The target is a secretion system C-terminal sorting domain-containing protein from Bacteroidota.

Target sequence: MKKLTTLIIVVLMANFSFSQAGSGSLPEDELKSADLSELKIYPNPARECTFFEYSIPADCEKSIVRIYNIIGEEIERIEPDGLTGKIKINTFEYEPGLYIVKMINAGHEILSRKFRVVR

Starting minibinder: DIFEELKKLLKKVDKEAYRWFFEKNRFEDYKNGSPRILAERFSYFYRVLRKRGSKGDKPYKKLRSLVEKLIEEDIEELNDEDLIKYLDKMDKLQ

In silico complex, binder last:
């Protein structure tokens, strides 16, 4: 039975955009004054842990960070506490390989990032 | 060749899945196609098997590792927009 294969033409309506952010680095002790979404992941590659350093726009009502392996299985989900911060991710139990992070800030564009876990 | 290794291992581990992928859905030409399509189909199948409650996560961990090796470079080269599209599609394969 092959009913599943014929249904998968669902296309996201999304596409494209050209948004060119020519930004410089943010000052360490200052919230991002433009209220843009940011996500930095380091160290990358990670061994036993890595950190998600983030900034969330002030008008965002809800934010969520989801971690996936590369076959699209969600393995962890985190709600940030505050508009800026640093979240420690314990990766020593992650299998080595490539991971994808999606940060969803309601009302704003979704960010994605990649990081690798090594032994 | 990682694709041939995947094929042989799948046949040993789960003949029904092997028939589904390579006899009924004709993934034999897949080697020259998009690795992302292989990942999408394998991910759906893997999730279905887990839901059925078989103890079988261990047999499929090695298969998953082989699929990940086949698609790793393709996924690593995707830009942010294409990654989001990929993940949205995978979320819908639930």
């Amino acid at each position: 039975m092959k009913k599943l294969t014929t249904l998968i033409i669902v296309v996201l309506m999304a596409n494209f955009s050209f948004s060119q952010a020519g930004s410089g680095s943010l000052p360490e002790d200052e919230l991002k004054s433009a209220d843009l979404s940011e996500l930095k992941i380091y160290p990358n590659p990670a061994r036993e842990c890595t950190f998600f350093e983030y900034s969330i726009p002030a008008d965002c009502e809800k934010s969520i960070v989801r971690i996936y392996n590369i076959i699209g299985e969600e393995i962890e989900r985190i709600e940030p506490d505050g508009l800026t911060g640093k979240i420690k991710i314990n990766t020593f139990e992650y299998e080595p390989g490539l991971y994808i992070v999606k940060m969803i800030n309601a009302g704003h564009e979704i960010l994605s990032r990649k990081f690798r876990v090594v032994r | 060749d990682i694709f041939e290794e995947l094929k042989k291992l799948l046949k040993k581990v789960d003949k029904e899945a092997y028939r589904w992928f390579f006899e009924k859905n004709r993934f034999e030409d897949y080697k020259n196609g998009s690795p992302r399509i292989l990942a999408e189909r394998f991910s759906y199948f893997y999730r279905v098997l887990r839901k059925r409650g078989s103890k079988g996560d261990k047999p499929y961990k090695k298969l998953r590792s082989l699929v990940e090796k086949l698609i790793e470079e393709d996924i690593e080269e995707l830009n942010d927009e294409d990654l989001i599209k990929y993940l949205d599609k995978m979320d819908k394969l639930q």

Every structure here is computed, and every verdict on binding comes from a prediction about the interface, not from a measurement.

## Round 1: R41L and R47F

What happens when two arginines in the binder's helix 3 turn hydrophobic, through R41L and R47F? The pair is predicted to diminish binding, so the starting design remains the reference, the best design so far. Position 41 has no steady target contact either way. Arg47, however, hydrogen-bonds to the backbone of target Gly72, which a phenylalanine side chain cannot do. That loss may matter, though the pose also shifts.

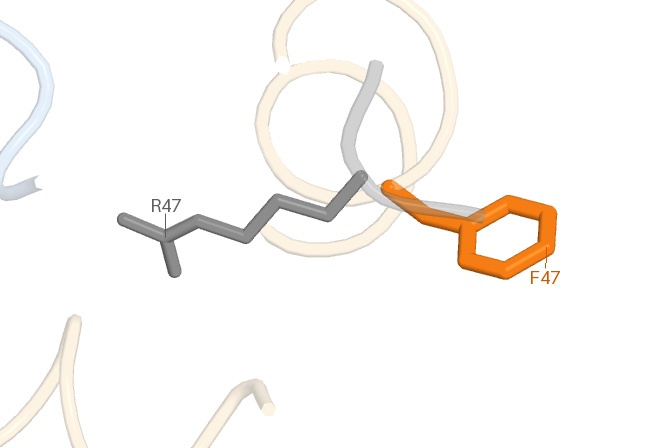
R47F, with no target residue near enough to draw; close-ups show old side chains in gray, new ones in orange and target residues in blue. These views use one predicted model apiece and draw its polar contacts as dashes; a bond that most other predictions lack is treated as absent in the text.

## Round 2: K61H

What does K61H do in helix 4? It is predicted to boost binding, and the variant becomes the reference. Neither lysine nor histidine steadily touches the target. The pose shifts, and binder Arg64 even loses its salt bridge to target Glu73, so the contacts leave this gain unexplained.

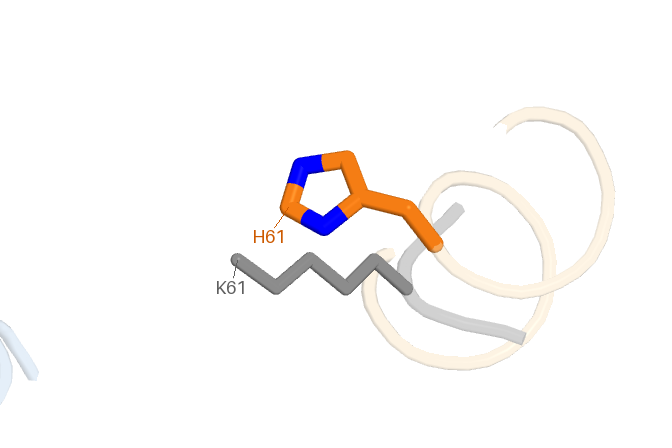
K61H, with no target residue within drawing range.

## Round 3: I75Y and Y86L

How does the binder respond to I75Y in helix 4 and Y86L in helix 5? It is far less likely to bind, by the model, and both edits are dropped. In the reference, Ile75 nestles against target Leu98, Ile100 and Lys114, while Tyr86 hydrogen-bonds to the backbone of target Ile70. A bulky ring at 75 might crowd the interface, and leucine lacks the hydroxyl, but the variant has no reliable pose in which to check either idea.

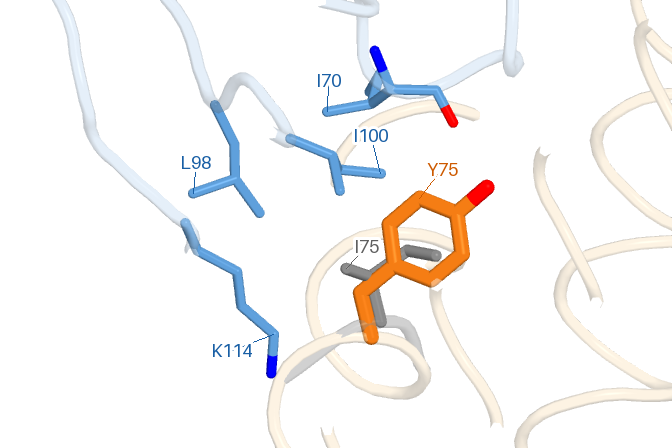
I75Y laid onto the reference pose, with target Ile70, Leu98, Ile100 and Lys114.

## Round 4: L63V

And if L63V shortens a side chain in helix 4? The result is expected to be a weaker binder and is set aside. Neither residue has a steady target contact, yet binder Arg47 loses a hydrogen bond to the backbone of target Ile71, and binder Arg50 trades its salt bridge with target Glu73 for other contacts. Valine, less suited to helices, may disturb the binder's own packing.

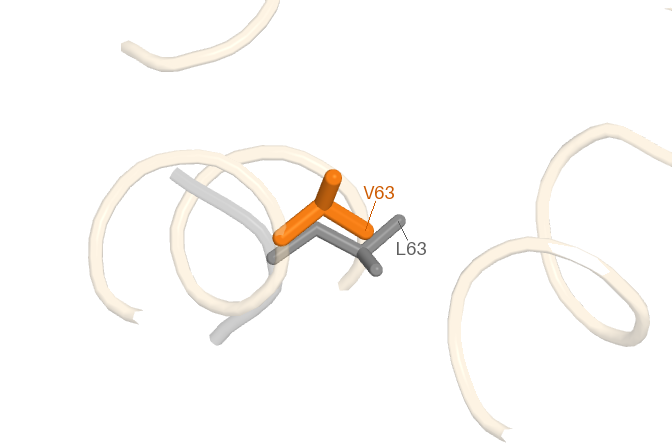
L63V, with no target residue close enough to show.

## Round 5: D74A and L83M

What comes of pairing D74A in helix 4 with L83M in helix 5? This design is more likely to bind, by the model, and takes over as the reference. Position 74 makes no steady target contact before or after. Met83 keeps leucine's contacts with target Ile100 and Lys114 but leaves Ser112, and binder Glu76 gains a salt bridge to that same lysine. Flexible methionine may fit this surface better, or alanine may steady its helix; neither edit is tested alone.

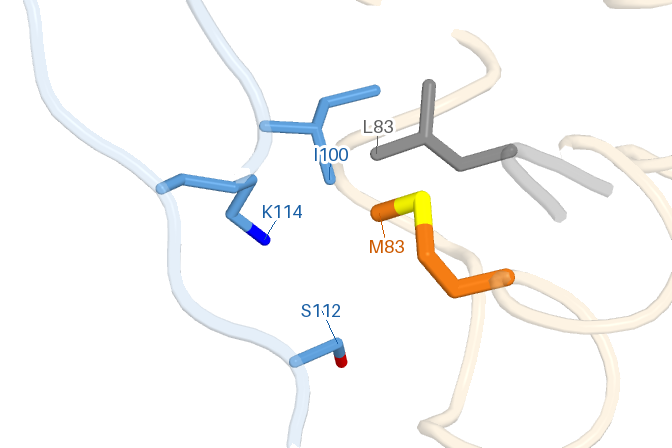
L83M beside target Ile100, Ser112 and Lys114.

## Round 6: D80E and Y86F

Where do D80E and Y86F, both in helix 5, take the design? Predicted binding is essentially unchanged, and the reference stays. Asp80 hydrogen-bonds to target Ser112; the longer Glu80 bonds to that residue's backbone, touches Leu111 and forms a salt bridge with Arg113. Phe86 gives up the hydrogen bond to target Ile70 and rests against Gly72. Both edits may be harmless, or their effects may cancel.

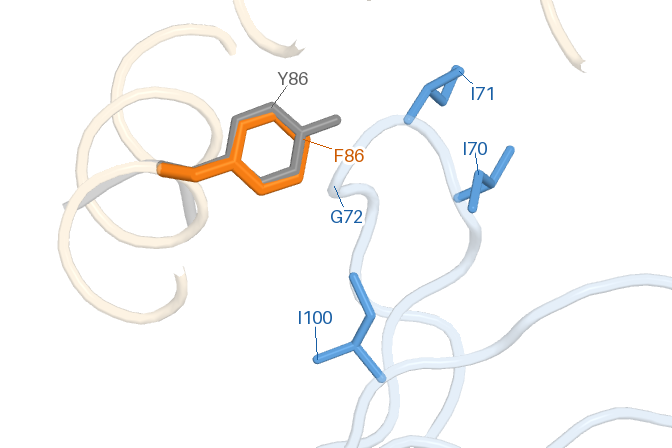
Y86F with target Ile70, Ile71, Gly72 and Ile100.

## Round 7: R47F

What does R47F do by itself? It is predicted to diminish binding and is not kept. Arg47 both lies against target Ile71 and hydrogen-bonds to its backbone, while Phe47 keeps only the packing. The pose shifts, and salt bridges to target Lys114 and Arg66 disappear. Exposed backbone in this target loop seems to call for a polar partner.

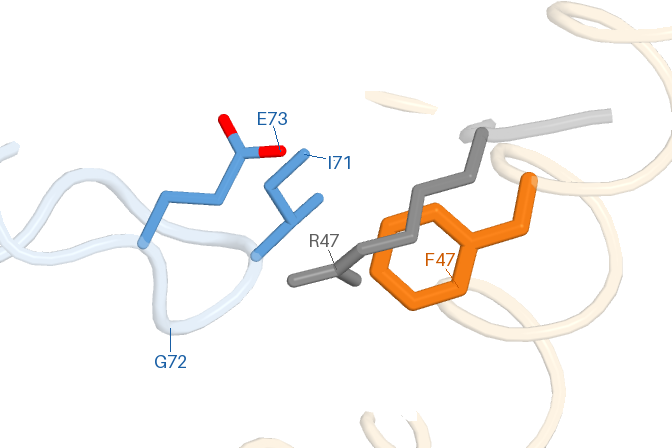
R47F next to target Ile71, Gly72 and Glu73.

## Round 8: I75V and Y86F

How does I75V fare alongside Y86F? The variant is about as likely to bind, by the model, so neither edit is adopted. Val75 keeps isoleucine's contact with target Ile70 and adds Ile100. Phe86 again loses the hydrogen bond, lying instead against target Gly72 and Ile100. With Y86F now in two neutral pairs, the hydroxyl looks dispensable.

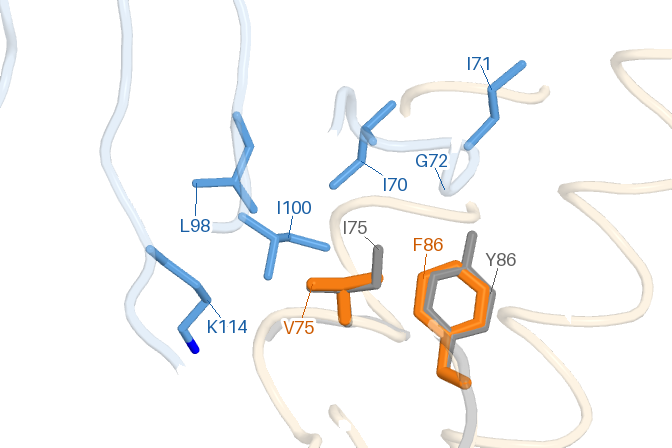
I75V and Y86F among target Ile70, Ile71, Gly72, Leu98, Ile100 and Lys114.

## Round 9: I71A and I75V

What if I75V is joined by I71A, a turn earlier in the binder's helix 4? The design is expected to be a much weaker binder, and the reference holds. Binder Ala71 still touches target Ile70, as isoleucine does, and Val75 again meets target Ile70 and Ile100. Since valine was tolerated in round 8, suspicion falls on alanine, which offers far less hydrophobic surface.

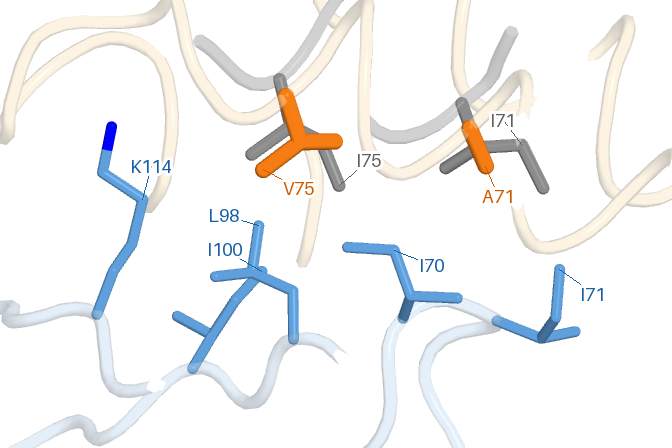
Binder edits I71A and I75V near target Ile70, Ile71, Leu98, Ile100 and Lys114.

## Round 10: L38R and D80E

What follows from combining L38R in helix 3 with D80E? Predicted binding stays about level, and both edits are left behind. Position 38 has no steady target contact as leucine or arginine. Glu80 once more reaches target Leu111, the Ser112 backbone and Arg113, so additional contacts need not mean a better prediction.

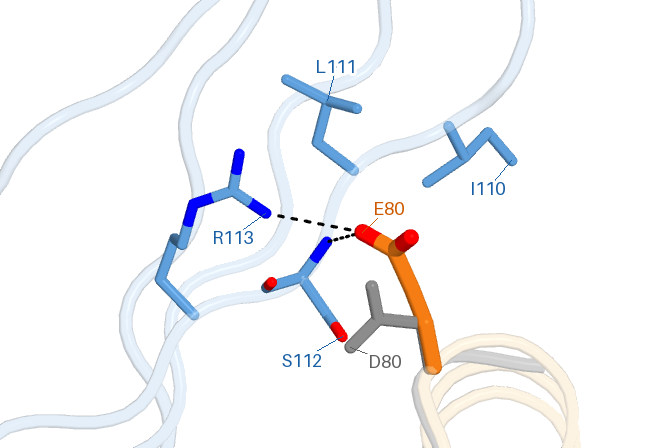
D80E beside target Ile110, Leu111, Ser112 and Arg113.

## Round 11: R50N and E72W

What is the effect of removing two charges, with R50N in helix 3 and E72W in helix 4? Together they are predicted to diminish binding sharply, and they are discarded. Asn50 loses arginine's salt bridge to target Glu73. Trp72 retains packing on target Ile70 and Leu98, but only leans on Arg116, where glutamate makes a salt bridge. The pose shifts too. Lost charge pairing is a plausible cause, though the cost cannot be divided between the edits.

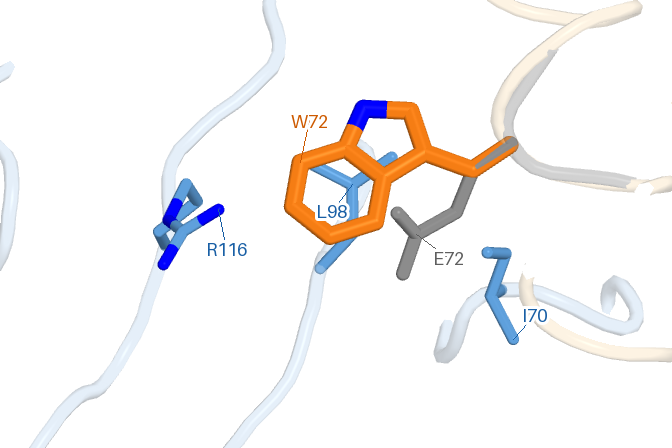
E72W with target Ile70, Leu98 and Arg116.

## Round 12: R47L and I84V

How do R47L and, in helix 5, I84V compare with the reference? They make the design less likely to bind, by the model, and are not retained. Val84 preserves isoleucine's contact with target Ile110. Leu47 only grazes target Ile71 and cannot replace arginine's hydrogen bond. As in round 7, salt bridges to target Lys114 and Arg66 vanish, making position 47 the likelier cause.

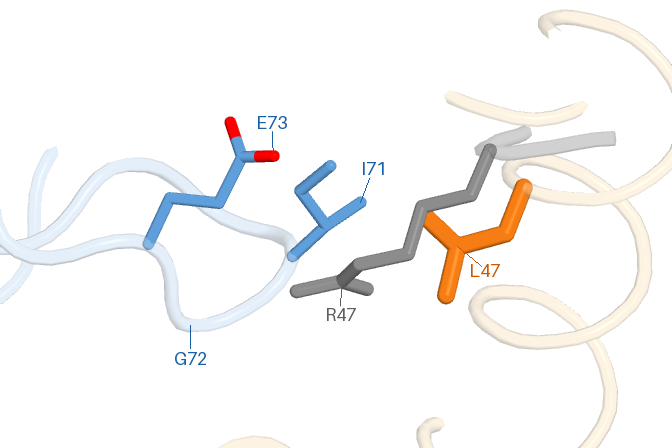
R47L near target Ile71, Gly72 and Glu73.

## Round 13: I71A

What does the binder's I71A do alone? A much weaker binder is expected, so isoleucine stays. Binder Ile71 sits against target Ile70, which alanine now scarcely reaches. The pose shifts, and binder Ser43 and Arg47 lose hold of target Ile71. This edit could account for round 9 by itself, and it suggests that hydrophobic bulk here seats the binder against the target loop.

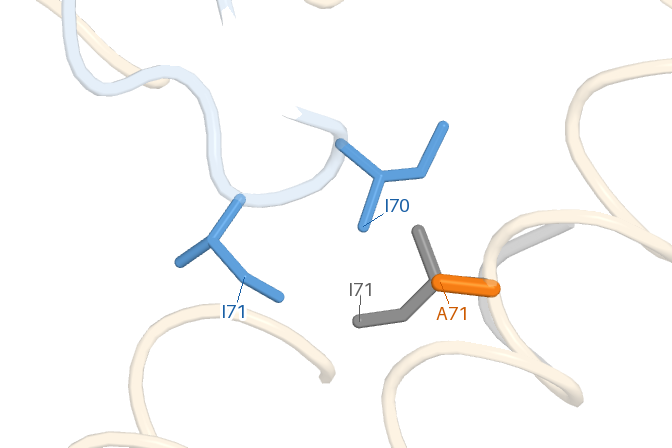
Binder edit I71A facing target Ile70 and Ile71.

## Round 14: E76D and M83H

What about E76D in helix 4 together with M83H? These edits are predicted to diminish binding and go no further. Asp76 maintains the salt bridge to target Lys114. His83 still touches that lysine but exchanges methionine's packing on target Ile100 for a hydrogen bond to Ser112, while binder Asp80 loses its own bond to that serine and the pose shifts. A polar ring may suit this spot less well, although the shorter acid could contribute.

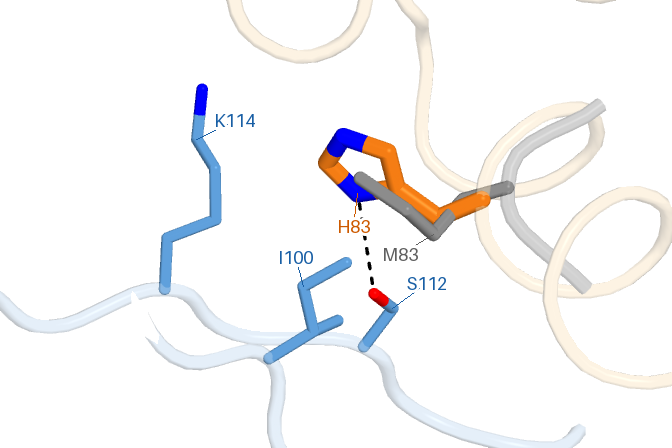
M83H with target Ile100, Ser112 and Lys114.

## Round 15: D80K and M90Y

How does helix 5 take D80K and M90Y? The variant is far less likely to bind, by the model, and the reference stands. Lys80 abandons target Ser112 for a salt bridge with Glu109 and a hydrogen bond to the Ile110 backbone. Tyr90 lies against target Gly72, as methionine does. The pose shifts, perhaps because of the reversed charge near target Arg113, perhaps because of the bulkier ring.

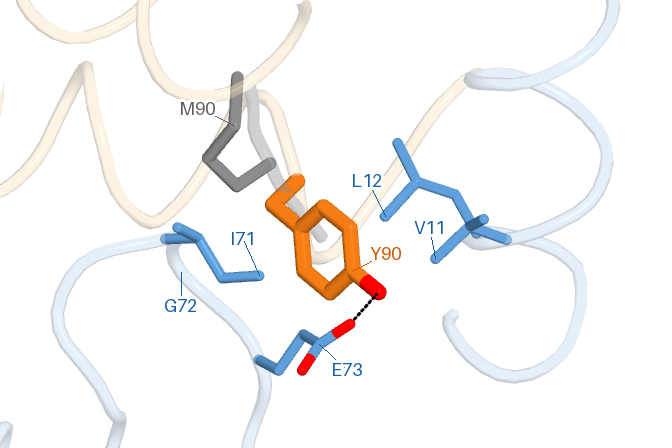
M90Y with target Val11, Leu12, Ile71, Gly72 and Glu73.

## Round 16: R47D and D91S

What happens with R47D plus D91S in helix 5? The design is expected to be a weaker binder, and the edits are rejected. Asp47 has none of arginine's steady contacts with target Ile71. Ser91 merely brushes target Gly72, losing aspartate's salt bridge to Arg66 and hydrogen bond to Tyr68. Removing a negative charge near target Glu74 apparently does not make up for these losses, and the pose shifts.

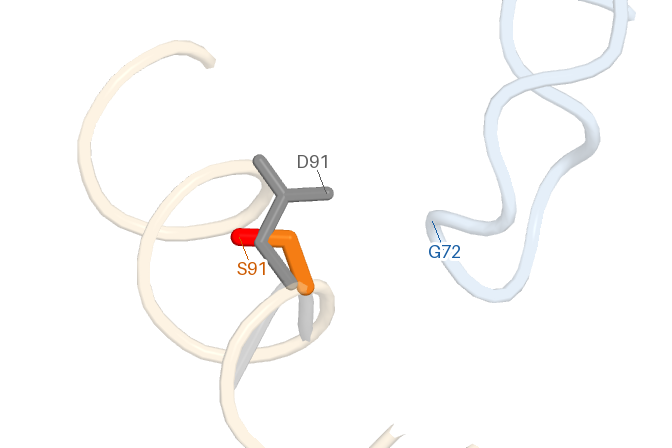
D91S beside target Gly72.

## What the target wants

The best design comes from round 5 and carries K61H, D74A and L83M. It is expected to be a much stronger binder than the start, and its interface is predicted with confidence.

Final sequence: DIFEELKKLLKKVDKEAYRWFFEKNRFEDYKNGSPRILAERFSYFYRVLRKRGSKGDKPYHKLRSLVEKLIEEAIEELNDEDMIKYLDKMDKLQ

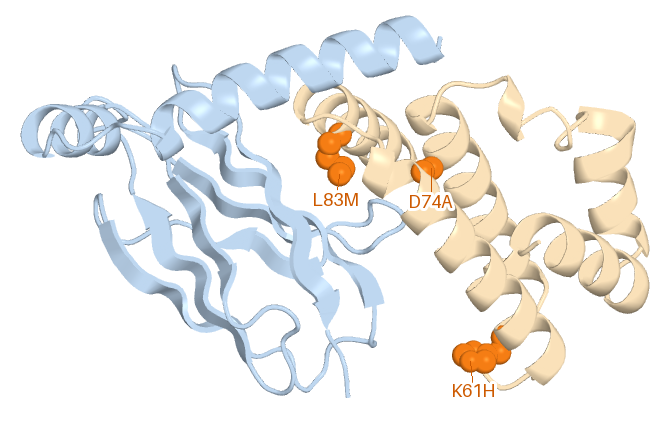
The final complex, with the target in pale blue, the binder in pale orange and side chains that differ from the start as orange spheres.

The predictions favor hydrophobic side chains over the target's Ile70 and Ile100. The clearest case is binder Ile71, which should not shrink to alanine. Isoleucine or valine serves at binder position 75, and an aromatic ring at 86, with or without its hydroxyl. Binder Met83 and Leu87 cover target Ile100, though Leu87 is never varied.

Around this patch, the predictions favor polar partners. Binder Arg47 supplies a hydrogen bond to the target's loop backbone, and every variant replacing it fares worse. Binder Arg50 pairs with target Glu73, while binder Glu72, Glu76, Asp88 and Asp91 meet target Arg116, Lys114, Lys102 and Arg66, respectively. Either acid seems acceptable at binder position 80, beside target Ser112. Support for most of these comes from paired edits or contacts alone.

The predictions argue against removing or reversing these charges and, more tentatively, against new rings at binder positions 72, 75, 83 and 90. Even binder positions 61 and 63, with no steady target contact, deserve care, since edits there move predicted binding in opposite directions.